How do you get a small protein to hold on to a surface where greasy and charged groups sit side by side? Our target, an OmpR/PhoB-type domain-containing protein from an unclassified Mesorhizobium, posed just that problem. One helix and a nearby loop presented aromatic rings and a leucine among polar and positively charged side chains, which give up their water only at a cost.

Here is the target: MIACPLCKAAVGVPALADLLVSRGIRGLEASILGAVWKGKGMPVSTERLFDAMYADDPDGGPSPTRMYLTFNKALARLNSLLDGSGVSVIAVGFRQGYRLALSMGE

And here is the starting design, a helical minibinder of 77 residues: SEYLKRRLLSLMKELTALLTMKKISEADAERAYNVFKEALDTYAQYEERSEDGEAKARLEAELDKVRKMYMKRMRNQ

Structure prediction before any mutation:
């Protein structure tokens, strides 16, 4: 039952770079999408998502609470930008992290 | 702004109550997750609208305490 969304969608899903450009996805939203994309459809932990969001921050990012606040806002914006694309980022249960969800090609 | 502050305090109180229960069911854990997310969203709205930096700092500190409780309890479930 567990299918790799990237493997299953290789025929009908745009390349990440094309999706980022076509949907205007930049900054933290791009970091989040890129991190879940690398998960190949498997859940990516919140901690790994934070690492991706703040990879270039010499101080390691803000406080953990601030990271959560920023992530919630960025995730909502990301999924809004992805609306209608056939791609979204969804929670896996209530603490296993996040993964790509594919509904249809394009 | 005063409404958002009161709502945030209420959400953190509810979350604390859930996180301190002797036994936490899967439904309780899901409720805690949802309340935690709503608390984060409510604080973000408060932060955006409030000009009182000292109140923001105090509320964020309280939210951090609740986040620590949440993470500790949910890792053990």
């Amino acid at each position: 039952m567990i299918a790799c969304p990237l493997c299953k969608a290789a025929v009908g899903v745009p390349a990440l770079a094309d999706l980022l450009v076509s949907r205007g996805i930049r900054g933290l939203e791009a970091s989040i999408l890129g991190a879940v994309w690398k998960g190949k459809g498997m859940p990516v932990s919140t901690e790994r998502l934070f690492d991706a969001m703040y990879a270039d921050d010499p101080d390691g990012g803000p406080s953990p609470t601030r990271m959560y606040l920023t992530f919630n806002k960025a995730l909502a914006r990301l999924n809004s930008l992805l609306d209608g694309s056939g791609v979204s980022v969804i929670a896996v249960g209530f603490r296993q992290g996040y993964r790509l969800a594919l509904s249809m090609g394009e | 702004s005063e409404y958002l502050k009161r709502r945030l305090l209420s959400l953190m109180k509810e979350l604390t109550a859930l996180l301190t229960m002797k036994k936490i069911s899967e439904a309780d854990a899901e409720r805690a997750y949802n309340v935690f997310k709503e608390a984060l969203d409510t604080y973000a709205q408060y932060e955006e609208r409030s000009e009182d930096g000292e109140a923001k700092a105090r509320l964020e500190a309280e939210l951090d305490k609740v986040r620590k409780m949440y993470m500790k309890r949910m890792r053990n479930q």

Every structure here was computed rather than measured, as was every verdict on whether binding rose, fell or held steady. In each trial, a script edited the best design so far, which I'll call the incumbent. Edits always refer to the binder.

## Trial 1

We began with K37Y/D64H/M74Q. On binder helix 2, K37 grazed the target's N72 and Y98. On helix 3, D64 hydrogen-bonded to target T65, and M74 brushed target R95. Carrying these edits, the binder was predicted to bind worse than the incumbent. No reliable model of the complex emerged, so I can't tell you which edit did the harm.

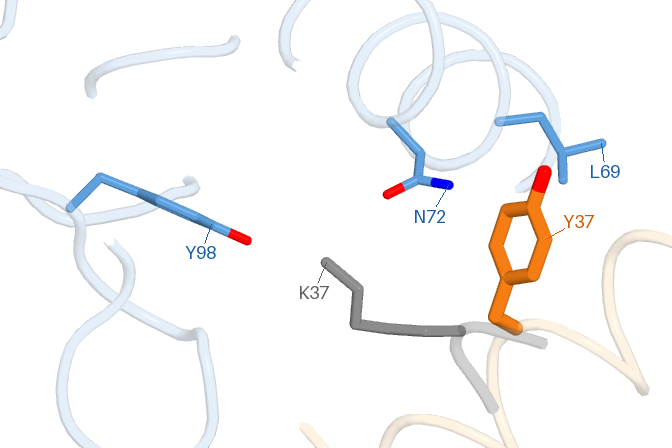
K37Y is shown near target L69, N72 and Y98, with the old side chain gray, the new one orange and target residues blue. The close-ups each come from a single predicted structure, whose polar contacts are dashed; some don't hold up in repeat predictions, and the text doesn't count them.

## Trial 2

Y33N replaced a helix 2 tyrosine that rested against F94 in the target's loop. Relative to the incumbent, it weakened the predicted association, and the binder's placement became uncertain. A small, polar asparagine probably could not cover a phenylalanine as another ring could.

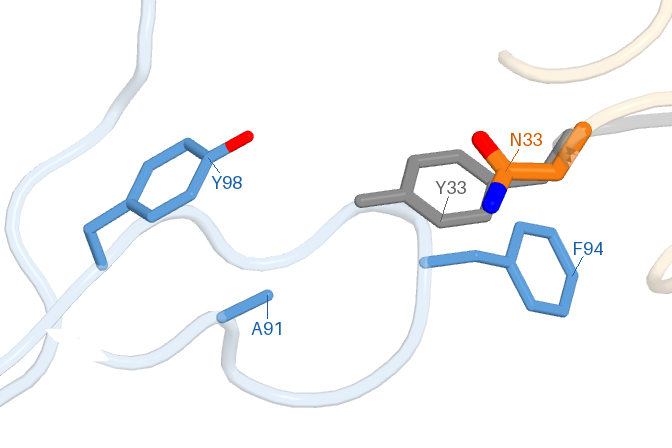
Y33N is shown with target A91, F94 and Y98.

## Trial 3

Next came A29R/L63M/Y70F. A29, on helix 2, lay against target F94. On helix 3, L63 met target T65 and L69, while Y70 just reached target F94. Judged against the incumbent, the set conferred greatly diminished binding in the prediction, with no trustworthy pose. A long, charged arginine may have suited the F94 ring poorly, though the other edits could have contributed.

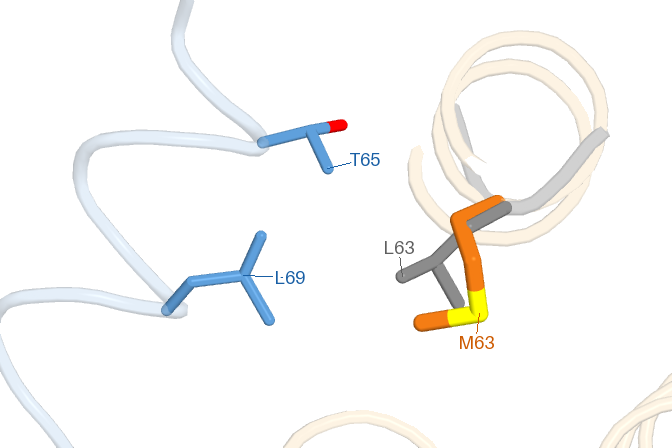
L63M is overlaid on the earlier design's pose, beside target T65 and L69.

## Trial 4

R67Y changed a helix 3 arginine that lay across the target's P64, T65 and Y68 and hydrogen-bonded to T65. Modelled in complex with the target, the variant seemed about as good a binder as the incumbent, which stayed. The tyrosine still touched P64 and Y68, but not T65. Elsewhere, binder E26 gained a salt bridge to target R95, and binder E60 a hydrogen bond to target S63, so gains may have offset losses.

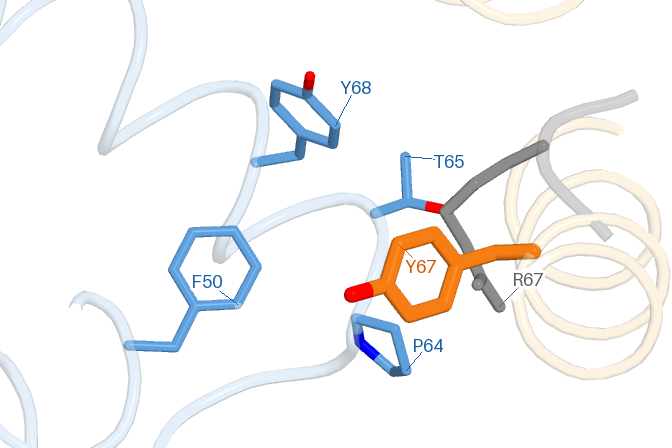
R67Y is shown among target F50, P64, T65 and Y68.

## Trial 5

Now consider A44R/L63F/Q77V. A44 on helix 2 had no consistent partner, L63 touched target T65 and L69, and the terminal Q77 made a backbone hydrogen bond to target R95. With these edits, the binder was expected to bind far worse than the incumbent. It could not be placed with confidence, so crowding by the larger side chains at 44 and 63 is only a guess.

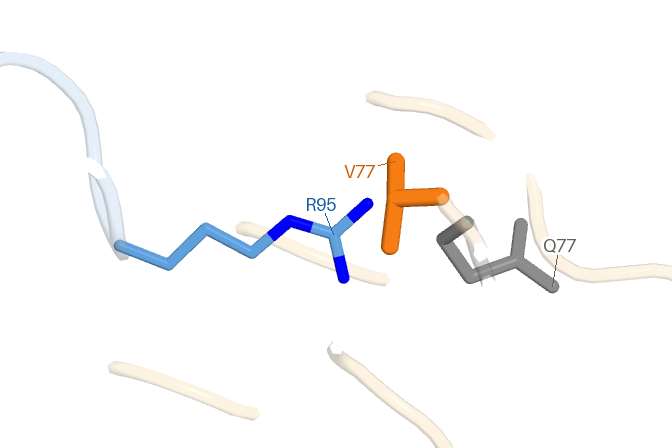
Q77V is overlaid on the earlier design's pose, beside target R95.

## Trial 6

K37Q returned to the helix 2 lysine that only skimmed the target's N72 and Y98. Relative to the incumbent, this edit greatly strengthened the predicted association, and the variant became the new incumbent. Q37 hydrogen-bonded to N72, and binder E26 formed a salt bridge with target R95. Why might glutamine suit this spot? Its neutral amide can both donate and accept hydrogen bonds, making it a natural partner for asparagine, and it is cheaper to take out of water than a charged lysine.

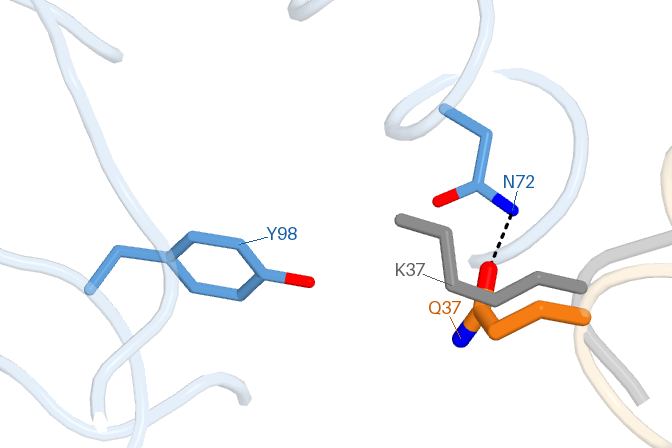
K37Q is shown with target N72 and Y98.

## Trial 7

E47D/R67Y shortened the helix 2 glutamate that paired with target R66, and again replaced the arginine lying over target P64, T65 and Y68. Judged against the incumbent, the pair conferred diminished predicted binding. D47 kept the salt bridge, and Y67 touched target F50, P64 and Y68, but binder M71 lost contact with Y68. Since R67Y alone had been neutral, you might suspect that the shorter acid pulled the interface out of position. That earlier test lacked K37Q, however, so the blame remains uncertain.

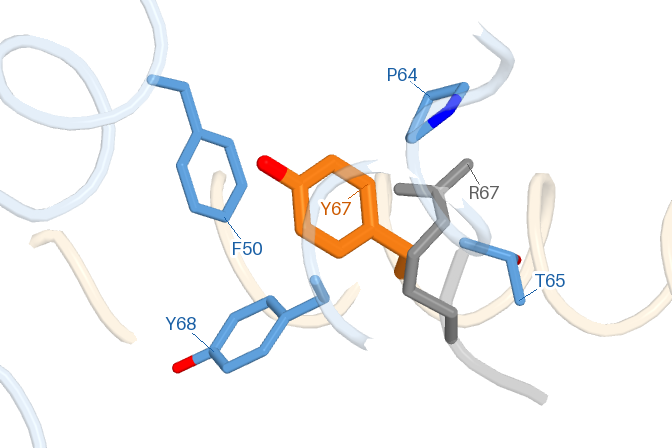
R67Y is shown with target F50, P64, T65 and Y68.

## Trial 8

L40I/Y43W/R75P involved both contact helices. On helix 2, L40 sat against target Y68 and L69, and Y43 against L69. On helix 3, R75 formed a salt bridge with the target's own E47. As modelled, this variant seemed a far weaker binder than the incumbent, and had no dependable pose. Proline tends to disrupt helices, and the other edits reshaped the surface facing L69, so any of them could have hurt.

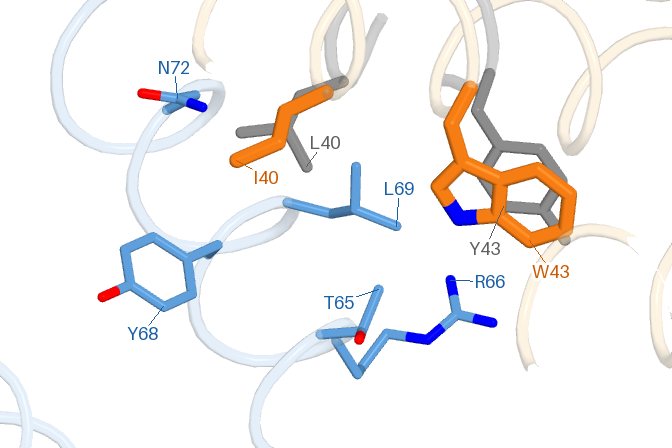
L40I and Y43W are shown with target T65, R66, Y68, L69 and N72.

## Trial 9

A29L/D64S altered the alanine beside target F94 and the aspartate hydrogen-bonded to target T65. Carrying both, the binder was predicted to bind better than the incumbent, so they joined K37Q. L29 lay against F94, and S64 preserved the bond to T65. Leucine plausibly covered more of the ring, while serine made its bond without burying a charge. Neither edit was tested alone.

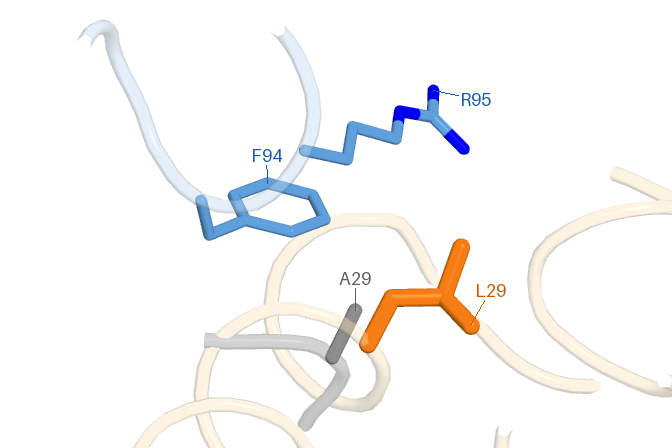
A29L is shown beside target F94 and R95.

## Trial 10

E26D/L40S shortened side chains on helix 2. E26 had touched target F94 and paired with target R95, while L40 had nestled against target Y68 and L69. Relative to the incumbent, the edits sharply weakened the computed association, leaving no convincing pose. Serine probably left that hydrophobic patch uncovered, although the shorter acid may also have struggled to reach R95.

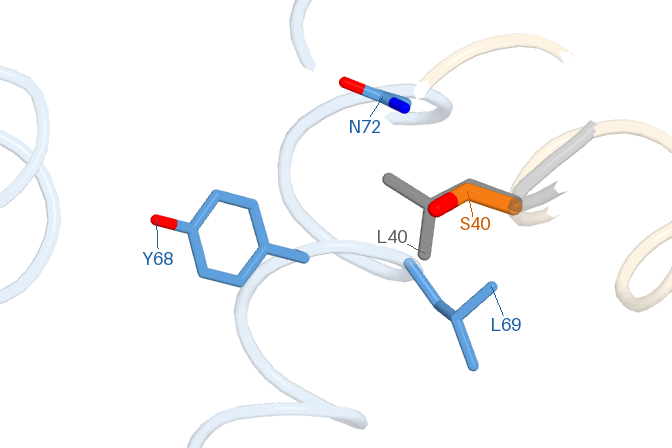
L40S is overlaid on the earlier design's pose, with target Y68, L69 and N72.

## Trial 11

K22P changed a lysine in a binder loop, with no lasting target contact. Judged against the incumbent, it conferred essentially no change in predicted binding and was not kept. The proline found no partner either, and the loop apparently tolerated its rigidity.

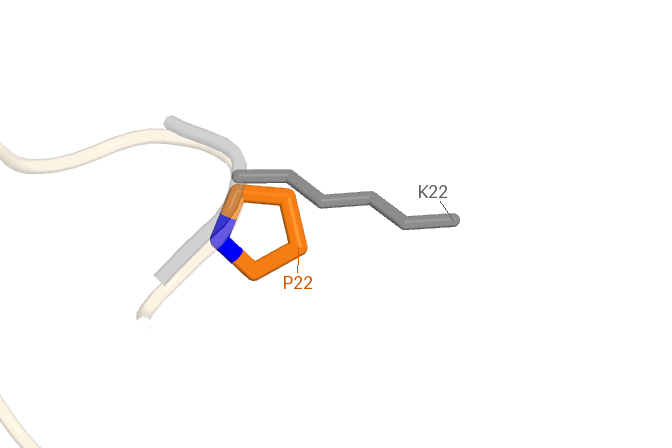
K22P is shown, with no target residue near enough to draw.

## Trial 12

E30F put an aromatic ring in place of a helix 2 glutamate that leaned on target F94. In the modelling, the variant appeared to be a much weaker binder than the incumbent. There was no reliable pose to show why. Perhaps the ring lacked room beside binder L29 and Y33, or perhaps the negative charge had been useful near target R95.

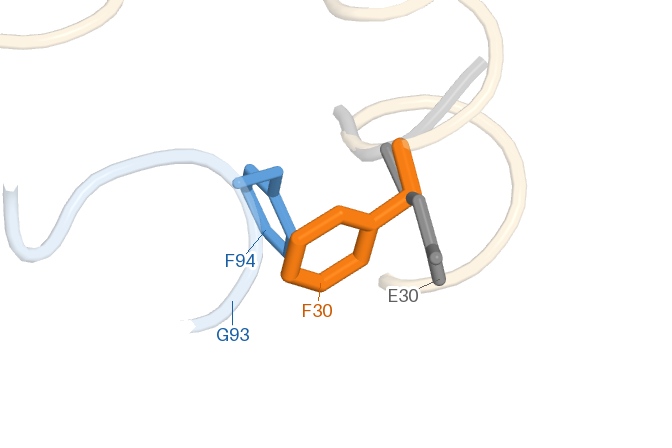
E30F is overlaid on the earlier design's pose, near target G93 and F94.

## Trial 13

Then came Y43Q/L63W/Q77I. Y43 had contacted target L69, L63 had met target T65, and Q77 had only brushed target R95. Carrying this set, the binder was predicted to bind far worse than the incumbent, and its position was unresolved. Losing a ring at 43 or forcing one in at 63 could have spoiled the fit along the target helix.

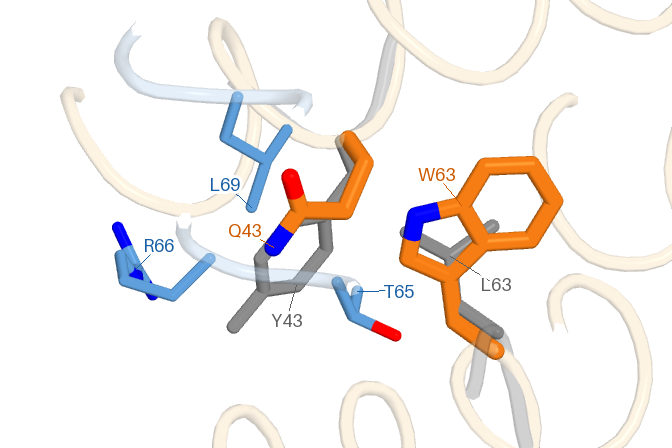
Y43Q and L63W are overlaid on the earlier design's pose, with target T65, R66 and L69.

## Trial 14

Take A44I/E48D/M71L. On helix 2, A44 scarcely reached target L69 and K73, and E48 had no regular partner. On helix 3, M71 rested on target Y68. Relative to the incumbent, the edits strengthened the predicted association, and all were carried forward.

I44 now packed against target L69, N72 and K73, D48 formed a salt bridge with K73, and L71 stayed on Y68. Nearby, binder L40 and D41 engaged N72, and binder L63 reached L69. Isoleucine may have filled a gap while aspartate secured its charged edge, but the credit belongs to the set.

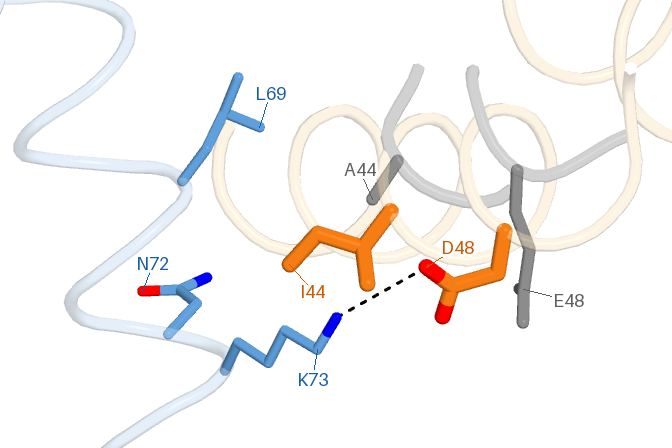
A44I and E48D are shown with target L69, N72 and K73.

## Trial 15

In S10A/I24M/D41N, neither S10 on helix 1 nor I24 in a loop had a stable target contact, whereas D41 on helix 2 hydrogen-bonded to target N72. Judged against the incumbent, the set left computed binding about the same and was not adopted. A10 and M24 remained unengaged, and N41 kept the hydrogen bond, suggesting that it needed no charge. Added contacts with target G93 and F94 brought no evident benefit.

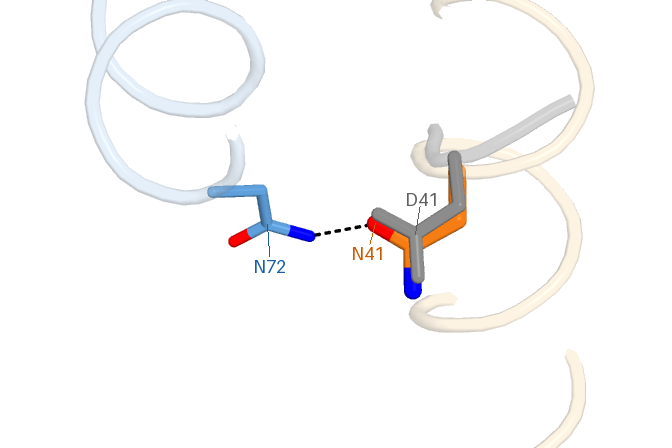
D41N is shown beside target N72.

## Trial 16

Q45A trimmed a helix 2 glutamine that made no sustained contact with the target. Modelled in the complex, the variant seemed no different as a binder, and the incumbent stayed. Alanine was equally uninvolved, so this side chain probably contributed little.

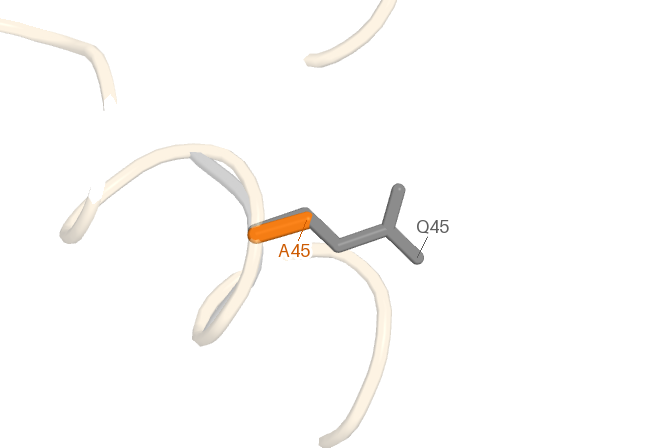
Q45A is shown, with no target residue within drawing range.

## Trial 17

R49E reversed a charge on helix 2, again at a position without a steady target partner. Carrying it, the binder was predicted to bind far worse than the incumbent, with no credible pose. The contacts don't explain this. Another acid next to binder E47 and D48 might have unsettled the helix, but that is speculation.

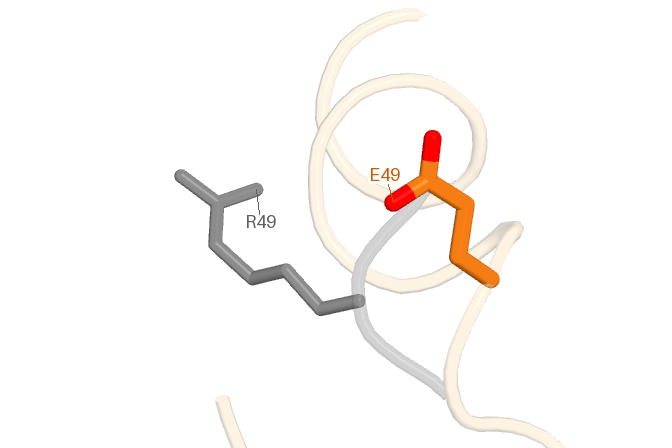
R49E is overlaid on the earlier design's pose, with no target residue near enough to draw.

## Trial 18

D41N/R67T changed the aspartate bonded to target N72 and the arginine spanning target P64, T65 and Y68. Relative to the incumbent, the pair did not appreciably alter the predicted association and was set aside. N41 kept its hydrogen bond, T67 merely touched T65, and binder L40 lost contact with N72. The arginine's broad reach apparently mattered less than it looked.

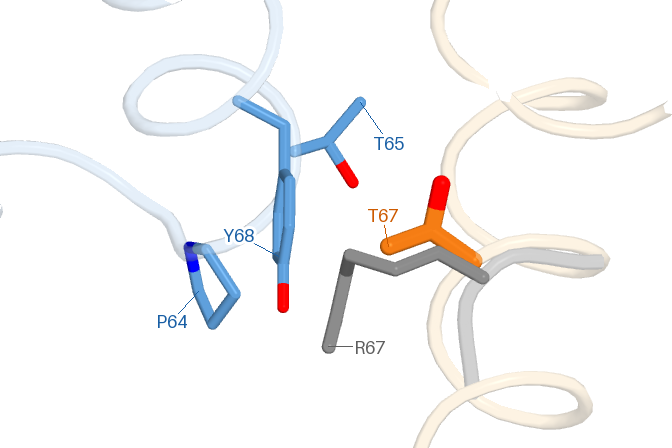
R67T is shown with target P64, T65 and Y68.

## What this target asks of a binder

The best design was the one from trial 14. It carried A29L/K37Q/A44I/E48D/D64S/M71L, had a confidently modelled interface, and was predicted to bind far better than the start.

Here is its sequence: SEYLKRRLLSLMKELTALLTMKKISEADLERAYNVFQEALDTYIQYEDRSEDGEAKARLEAELSKVRKMYLKRMRNQ

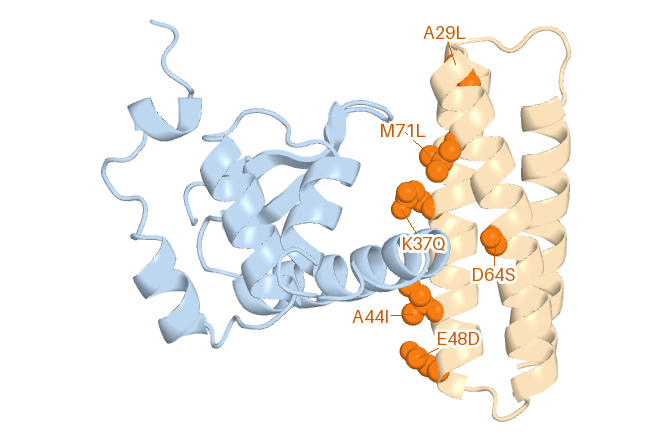
The whole final complex is shown with the target pale blue, the binder pale orange and side chains that differ from the start as orange spheres.

So what should you take away? The predictions favor a closely fitted hydrophobic face on binder helices 2 and 3. Binder L29 and Y33 cover target F94, while binder F36, L40, Y43, I44, L63 and L71 surround target Y68 and L69.

Around that face, they favor matched polar partners. The clearest case is a glutamine at binder position 37, facing target N72. Aspartate or asparagine serves at binder 41, and a small hydrogen-bonding serine at 64 suits target T65. Acids meet the target's positive charges: binder E26 pairs with R95, binder E47 and E60 with R66, and binder D48 with K73. Binder positions 22, 45 and 67 appear more forgiving.

Finally, the predictions argue against a small polar residue at binder 33, a phenylalanine at 30 and a charge reversal at 49. More tentatively, because those edits came in groups, they favor leaving binder L40, Y43 and L63 as they are, since even hydrophobic replacements there accompanied large losses in predicted binding.